Researcher: The target is large ribosomal subunit protein bL17 from the Wolbachia of Brugia malayi: MKHKIKKRKLSRCTEHRLSMLKNLSISLINHEQIITTLPKAKELRPYVEKFITIAKNKNTLHGRRLLLSRLHNNKLVVDKLLNVLASRYQGCKGGYSRVMKFSTRKGDCASMAVIELVNRDVTAKGKVCDKNKEKNEVATKS

The starting design is a 66-residue minibinder: HPSDEELFQRLMRKAIAYFYARGVSRRANKRMLGRVYQMFERQLARDPGGAEAALRRFMERLMAAQ

In silico complex, binder last:
């Protein structure tokens, strides 16, 4: 009777899915607009919105540590959450992101979507208080 | 390398911004983005190095056809 070798170490699907969601969150926070499949975008949306809510409500050292632990200790992303996004969405009670299906991939018929932060289109478009950006910083941003 | 995914993301964001900068509505941008995506998918399968130039020519063609 021989021992059988089990090769079932790939039951890490949850770990891979969480790592994928963290990477997508980092990318969305950095670029404010990314392209992915519709199912991933729908799953990412509540996941990333939770981080924005934490940044709004716990803009403290404790909240910073929590965000770091959830986001691969990515200081740049966490700083953007706390210093930029928290204030941008301070008046909102959710709904900080939007998903737009735009195509179907031919090979596997996967639905493709854009996920983006609302009010990202324009640094001055949402509830802009800065009416003189062209006066203070040249007409365009670089 | 991860550059294919990063290149894809960068070029798709450029396409979205390109159409919005030219006054394309959100609905029309959605349609044009679908066409760009399908062209880009074929381009990456054949020649990833030429993808940026092909995208620029294709976007210009789409706008000229408007």
């Amino acid at each position: 009777m021989k021992h059988k070798i089990k090769k079932r170490k790939l039951s890490r699907c949850t770990e891979h899915r969480l790592s994928m969601l963290k990477n997508l969150s980092i990318s969305l926070i950095n670029h404010e607009q990314i392209i992915t499949t519709l199912p991933k975008a729908k799953e990412l949306r509540p996941y990333v919105e939770k981080f924005i809510t934490i940044a709004k409500n716990k803009n403290t050292l404790h909240g910073r540590r929590l965000l770091l632990s959830r986001l691969h200790n990515n200081k740049l992303v966490v700083d953007k959450l706390l210093n930029v996004l928290a204030s941008r969405y301070q008046g909102c009670k959710g709904g900080y992101s939007r998903v737009m299906k735009f195509s179907t991939r031919k090979g596997d018929c996967a639905s493709m979507a854009v996920i983006e932060l609302v009010n990202r289109d324009v640094t001055a478009k949402g509830k802009v208080c800065d009416k003189n950006k062209e006066k203070n910083e040249v007409a365009t941003k670089s | 390398h991860p550059s294919d995914e990063e290149l894809f993301q960068r070029l798709m964001r450029k396409a979205i911004a390109y159409f919005y900068a030219r006054g394309v509505s959100r609905r029309a941008n959605k349609r044009m983005l679908g066409r760009v995506y399908q062209m880009f998918e074929r381009q990456l399968a054949r020649d990833p190095g030429g993808a940026e130039a092909a995208l620029r020519r294709f976007m210009e063609r789409l706008m000229a056809a408007q």

Where do they meet?

Modeller: Mostly along the target's strands. The binder's first helix lies against target His31, Gln33, Ile35 and Val114, and its second against target Met100, Phe102, Arg105 and Met112. All structures and binding outcomes here are computed, with no measurement behind them.

Researcher: What does p.Leu33Val do in the second helix?

Modeller: Predicted affinity decreases. Both side chains touch target Phe102, and binder Tyr37 adds a contact with target Ser103, but the shorter valine probably fits the ring less snugly and suits a helix less well.

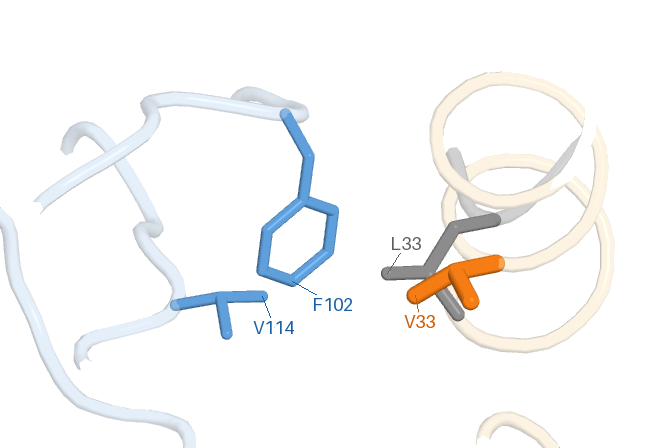
Binder p.Leu33Val beside target Phe102 and Val114, with the old side chain gray, the new one orange and target residues blue. Throughout, dashed lines are the polar contacts of just the one model drawn; the description keeps to bonds found in a majority of the models.

Researcher: And p.Phe8Arg with p.Lys30Arg?

Modeller: A predicted loss, with no reliable placement of the binder. Originally, Phe8 covers target Ile35, while Lys30 meets target Met100, Phe102 and the Lys101 backbone. Putting charge against isoleucine may be costly, but this candidate cannot separate the replacements.

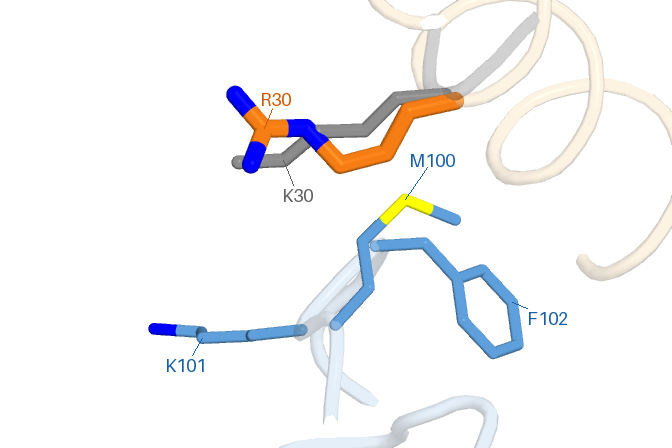
Binder p.Lys30Arg laid onto the earlier pose, near target Met100, Lys101 and Phe102.

Researcher: What about p.Pro2Glu with p.Tyr37Phe?

Modeller: Predicted affinity increases, and this becomes the parent sequence. Loop position 2 makes no lasting contact either way. Phe37 keeps tyrosine's contacts with target Phe102, Arg105 and Met112, adding Ser103 as the binder shifts. Dropping the hydroxyl may let the ring settle better, though neither replacement is tested alone.

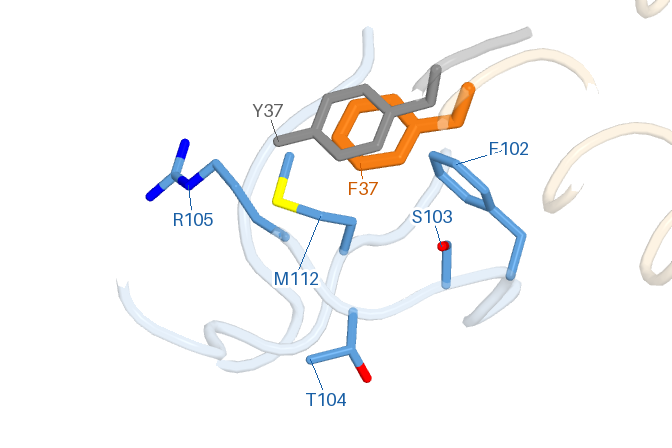
Binder p.Tyr37Phe among target Phe102, Ser103, Arg105 and Met112.

Researcher: How does p.Phe37Arg with p.Arg42Gln fare?

Modeller: It gives a large predicted loss, and the docking becomes uncertain. Arg42 has no steady partner in the parent sequence, whereas Phe37 is well packed. Exchanging that ring for a positive charge beside target Arg105 is a plausible cause.

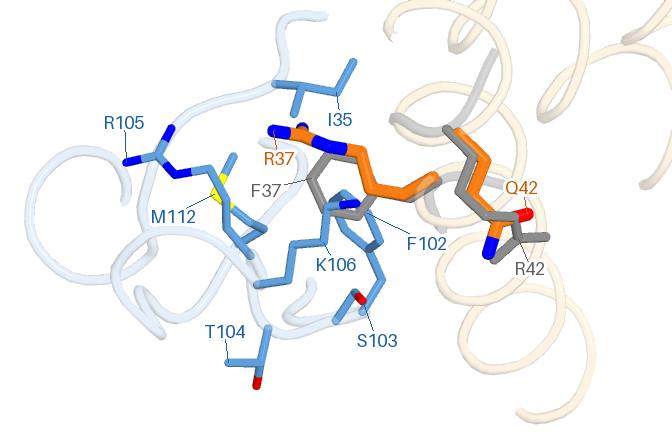
Binder p.Phe37Arg and p.Arg42Gln on the earlier pose, near target Phe102, Arg105, Lys106 and Met112.

Researcher: In the first helix, what about p.Met12Trp with p.Arg13Tyr?

Modeller: Predicted affinity decreases sharply, leaving no trustworthy arrangement. Met12 normally rests on target Ile35 and Phe102, and Arg13 hydrogen-bonds to target His31 and the Gln33 backbone. Bulky rings could disrupt either fit.

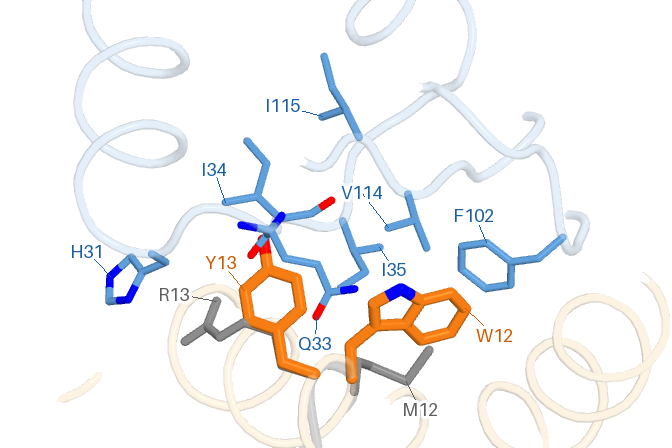
Binder p.Met12Trp and p.Arg13Tyr on the earlier pose, near target His31, Gln33, Ile35 and Phe102.

Researcher: And p.Arg13Lys with p.Ile16Leu?

Modeller: That candidate shows a predicted loss. Lys13 keeps the bond to the target Gln33 backbone, but loses the packing there and all contact with target His31. Leu16 retains target Val114 but leaves Gln33. Preserving charge and hydrophobicity apparently isn't enough when the shapes change.

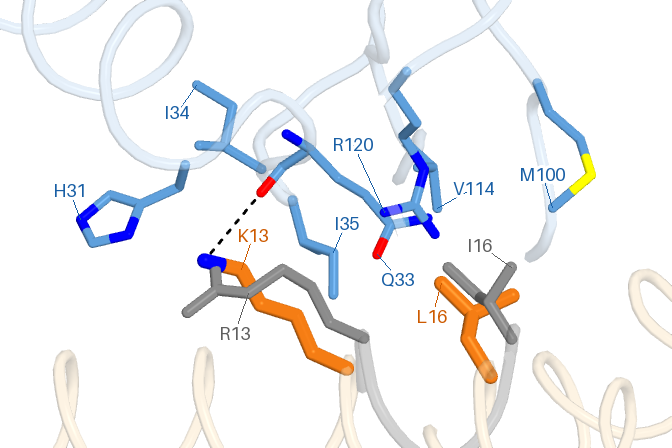
Binder p.Arg13Lys and p.Ile16Leu beside target His31, Gln33 and Val114.

Researcher: What does p.Arg13Met do alone?

Modeller: Predicted affinity decreases greatly, and the binder's position is unresolved. Methionine is long and flexible, but lacks the guanidinium group that presumably holds arginine to target His31 and Gln33.

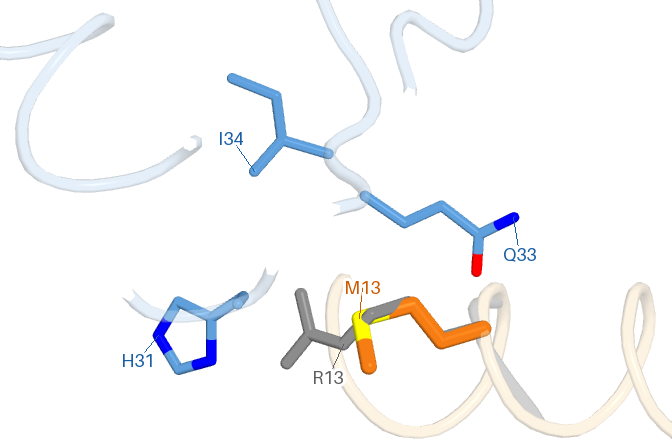
Binder p.Arg13Met on the earlier pose, near target His31, Gln33 and Ile34.

Researcher: And p.Gln9Val, a helical turn away?

Modeller: A large predicted loss, without a dependable complex. Gln9 lies against target Ile35 and hydrogen-bonds to its backbone. Valine's side chain cannot make that bond, which may help align the helix with the strand.

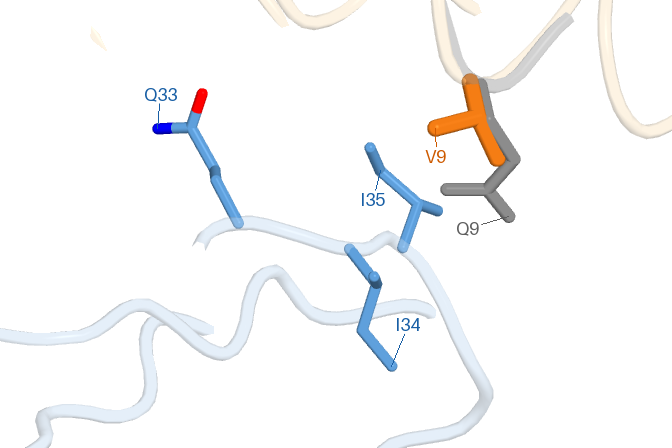
Binder p.Gln9Val on the earlier pose, near target Gln33, Ile34 and Ile35.

Researcher: What happens with p.Arg13Thr?

Modeller: Predicted affinity decreases steeply, and no clear binding mode emerges. Threonine can hydrogen-bond, but is probably too short to span target His31 and Gln33 as arginine does.

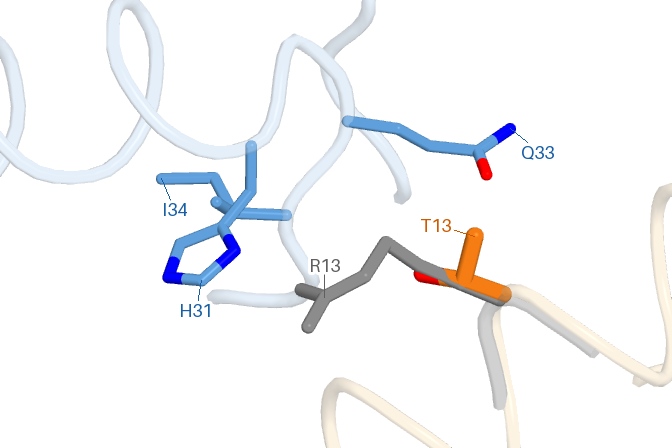
Binder p.Arg13Thr on the earlier pose, near target His31, Gln33 and Ile34.

Researcher: In the second helix, what about p.Arg26Gln?

Modeller: Predicted affinity is essentially unchanged, so Arg26 stays. Glutamine removes a positive charge near target Arg98 but finds no steady partner, and binder Lys30 loses contact with target Lys101. These effects may cancel.

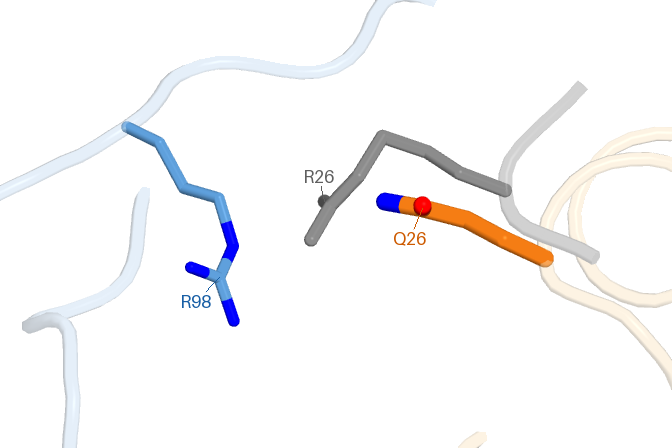
Binder p.Arg26Gln beside target Arg98.

Researcher: And p.Gln9Phe with p.Ile16Ser?

Modeller: The predicted loss is large, and the binder cannot be placed reliably. Phenylalanine cannot supply Gln9's bond to the target Ile35 backbone, while small, polar serine offers little of Ile16's surface for target Gln33 and Val114. Either could be responsible.

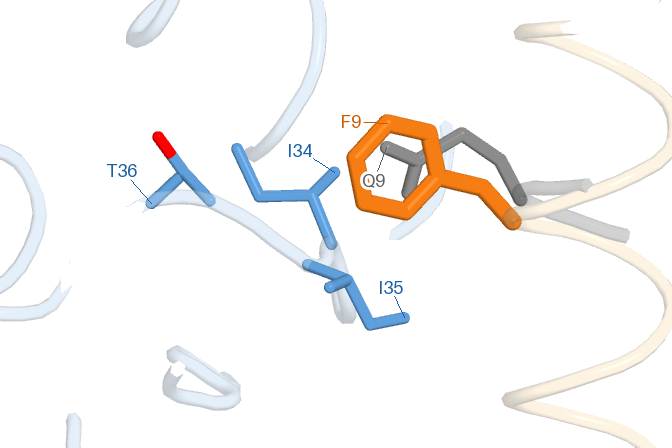
Binder p.Gln9Phe on the earlier pose, near target Ile34, Ile35 and Thr36.

Researcher: What does p.Gly34Ile do?

Modeller: Predicted affinity decreases sharply, with the docking left in doubt. Gly34, in the second helix, only grazes target Phe102 and Ser103. Its lack of a side chain probably permits a close approach that isoleucine obstructs.

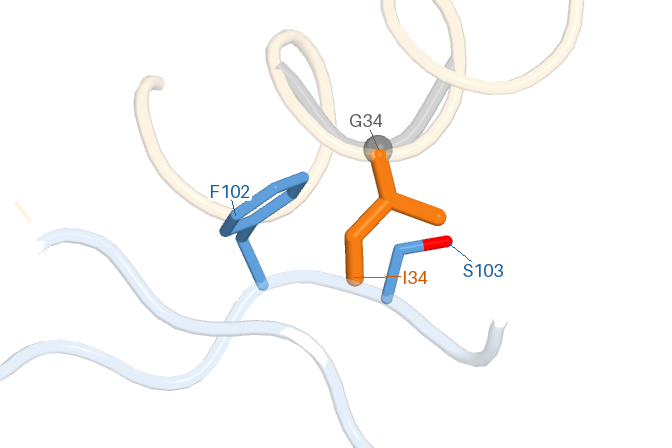
Binder p.Gly34Ile on the earlier pose, near target Phe102 and Ser103.

Researcher: And p.Asn29Leu in the same helix?

Modeller: A predicted gain, carried into the parent sequence. Asparagine has no consistent partner, whereas leucine rests against target Met100, plausibly extending the hydrophobic interface. Binder Tyr20 also gains a hydrogen bond to target Glu116.

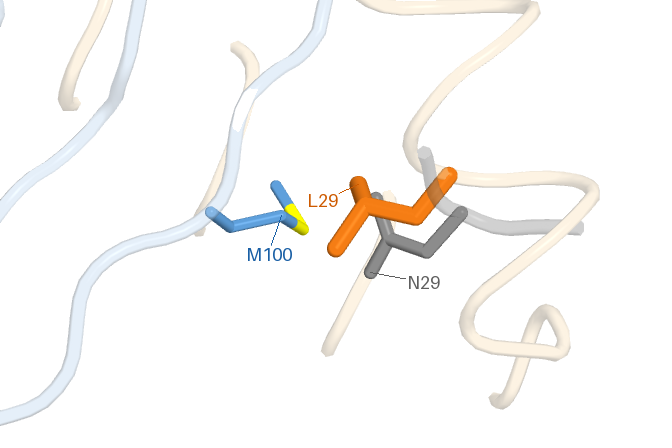
Binder p.Asn29Leu beside target Met100.

Researcher: What about p.Tyr20Arg in the first helix?

Modeller: Predicted affinity increases, so Arg20 is kept. The hydrogen bond to target Glu116 gives way to a salt bridge. Target Arg98 is also close, but the attraction seems to outweigh that repulsion.

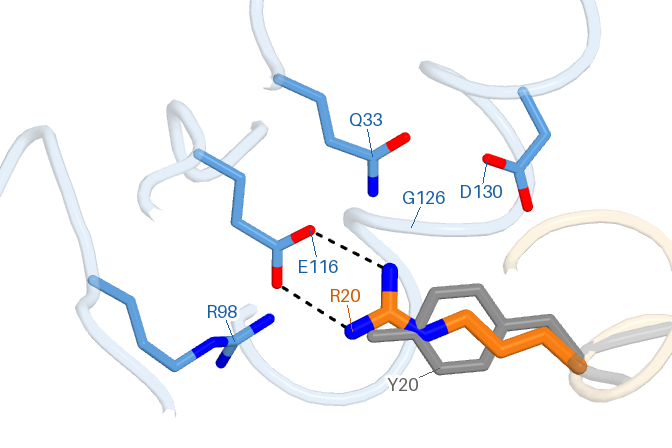
Binder p.Tyr20Arg near target Arg98 and Glu116, with the old binder laid onto the new pose.

Researcher: How does p.Arg13Asp fare?

Modeller: It brings a large predicted loss. The contacts with target His31 and Gln33 disappear, and the short, negative aspartate instead forms a salt bridge with target Lys125. That pairing appears to be a poor substitute.

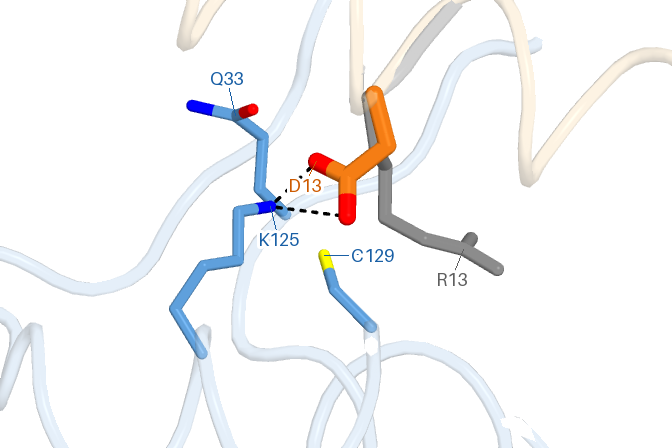
Binder p.Arg13Asp near target Gln33, Lys125 and Cys129, with the old binder laid onto the new pose.

Researcher: And p.Lys30Arg by itself?

Modeller: Predicted affinity holds about level, and Lys30 remains. Both residues lean on target Met100, and arginine adds a hydrogen bond to the target Lys101 backbone without evident benefit. This points toward p.Phe8Arg as the problem in the earlier pair, although the parent sequence now differs.

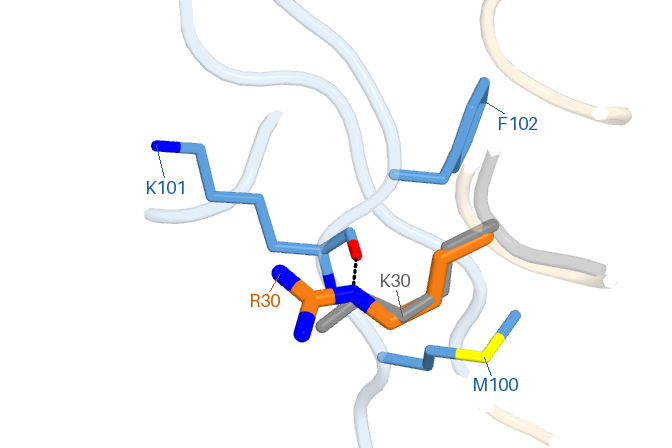
Binder p.Lys30Arg beside target Met100, Lys101 and Phe102.

Researcher: What about p.Gln38Asn with p.Phe40Leu?

Modeller: This candidate gives a predicted gain, and both second-helix replacements are kept. Gln38 brushes target Lys106, while the shorter Asn38 brushes target Arg105. Position 40 has no steady target contact before or after. Binder Glu41 gains a salt bridge with target Arg105, which may explain the gain, but neither replacement can be credited alone.

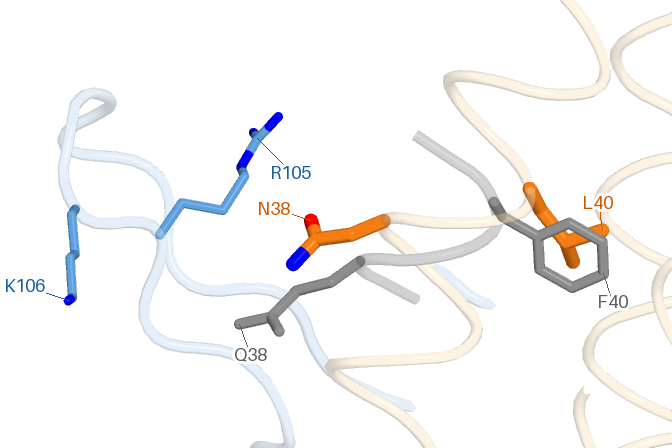
Binder p.Gln38Asn and p.Phe40Leu with target Arg105 and Lys106.

Researcher: And p.Leu29Ile?

Modeller: There is no appreciable predicted change, so Leu29 stays. Isoleucine, branched nearer the backbone, only skims target Met100. Binder Asn38 gains a hydrogen bond to the target Thr104 backbone while binder Glu41 loses its salt bridge, possibly an even trade overall.

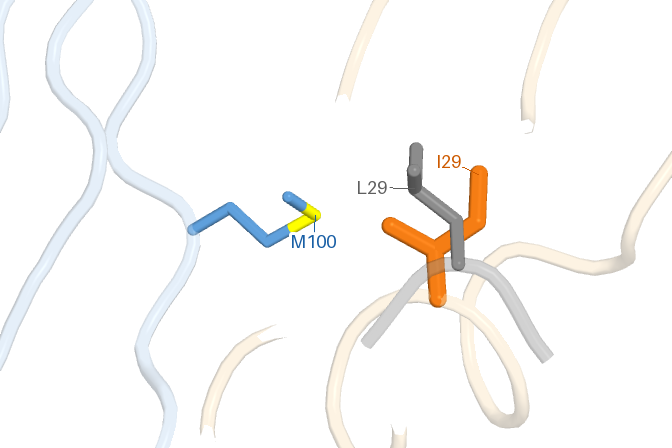
Binder p.Leu29Ile beside target Met100.

Researcher: Which candidate ranks highest overall?

Modeller: The one combining p.Pro2Glu, p.Tyr20Arg, p.Asn29Leu, p.Tyr37Phe, p.Gln38Asn and p.Phe40Leu, with a confidently modelled interface and a large predicted gain over the start: HESDEELFQRLMRKAIAYFRARGVSRRALKRMLGRVFNMLERQLARDPGGAEAALRRFMERLMAAQ

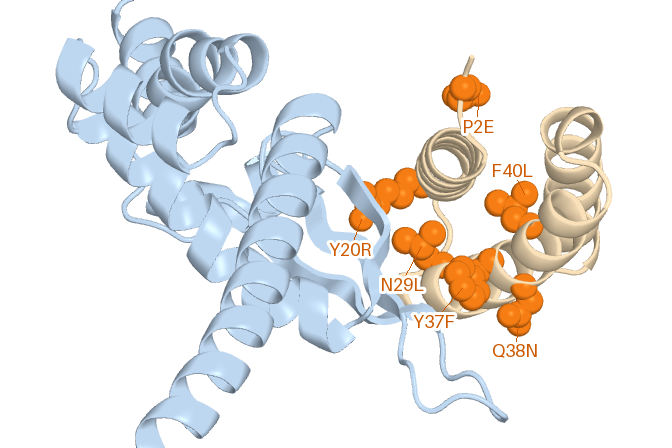
The final complex, with the target pale blue, the binder pale orange and side chains differing from the start as orange spheres.

Researcher: What does this target want from a binder?

Modeller: On the first helix, the predictions favor Gln9 bonding to the target Ile35 backbone, and Arg13 bridging target His31 and Gln33. Hydrophobic Phe8, Met12 and Ile16 flank these binder residues, though each is varied only in a pair. Arginine is preferred to tyrosine at position 20, opposite target Glu116.

On the second helix, they favor Leu29, Leu33 and Phe37 as nonpolar cover for target Met100, Phe102 and Met112, with glycine leaving room at position 34. Binder position 30 accepts lysine or arginine, and an acidic Glu41 facing target Arg105 may help.

The predictions argue against replacing Arg13, removing Gln9's polar group, shortening Leu33 or adding bulk at position 34. Less directly, they also discourage putting positive charge in place of the binder's rings at positions 8 and 37.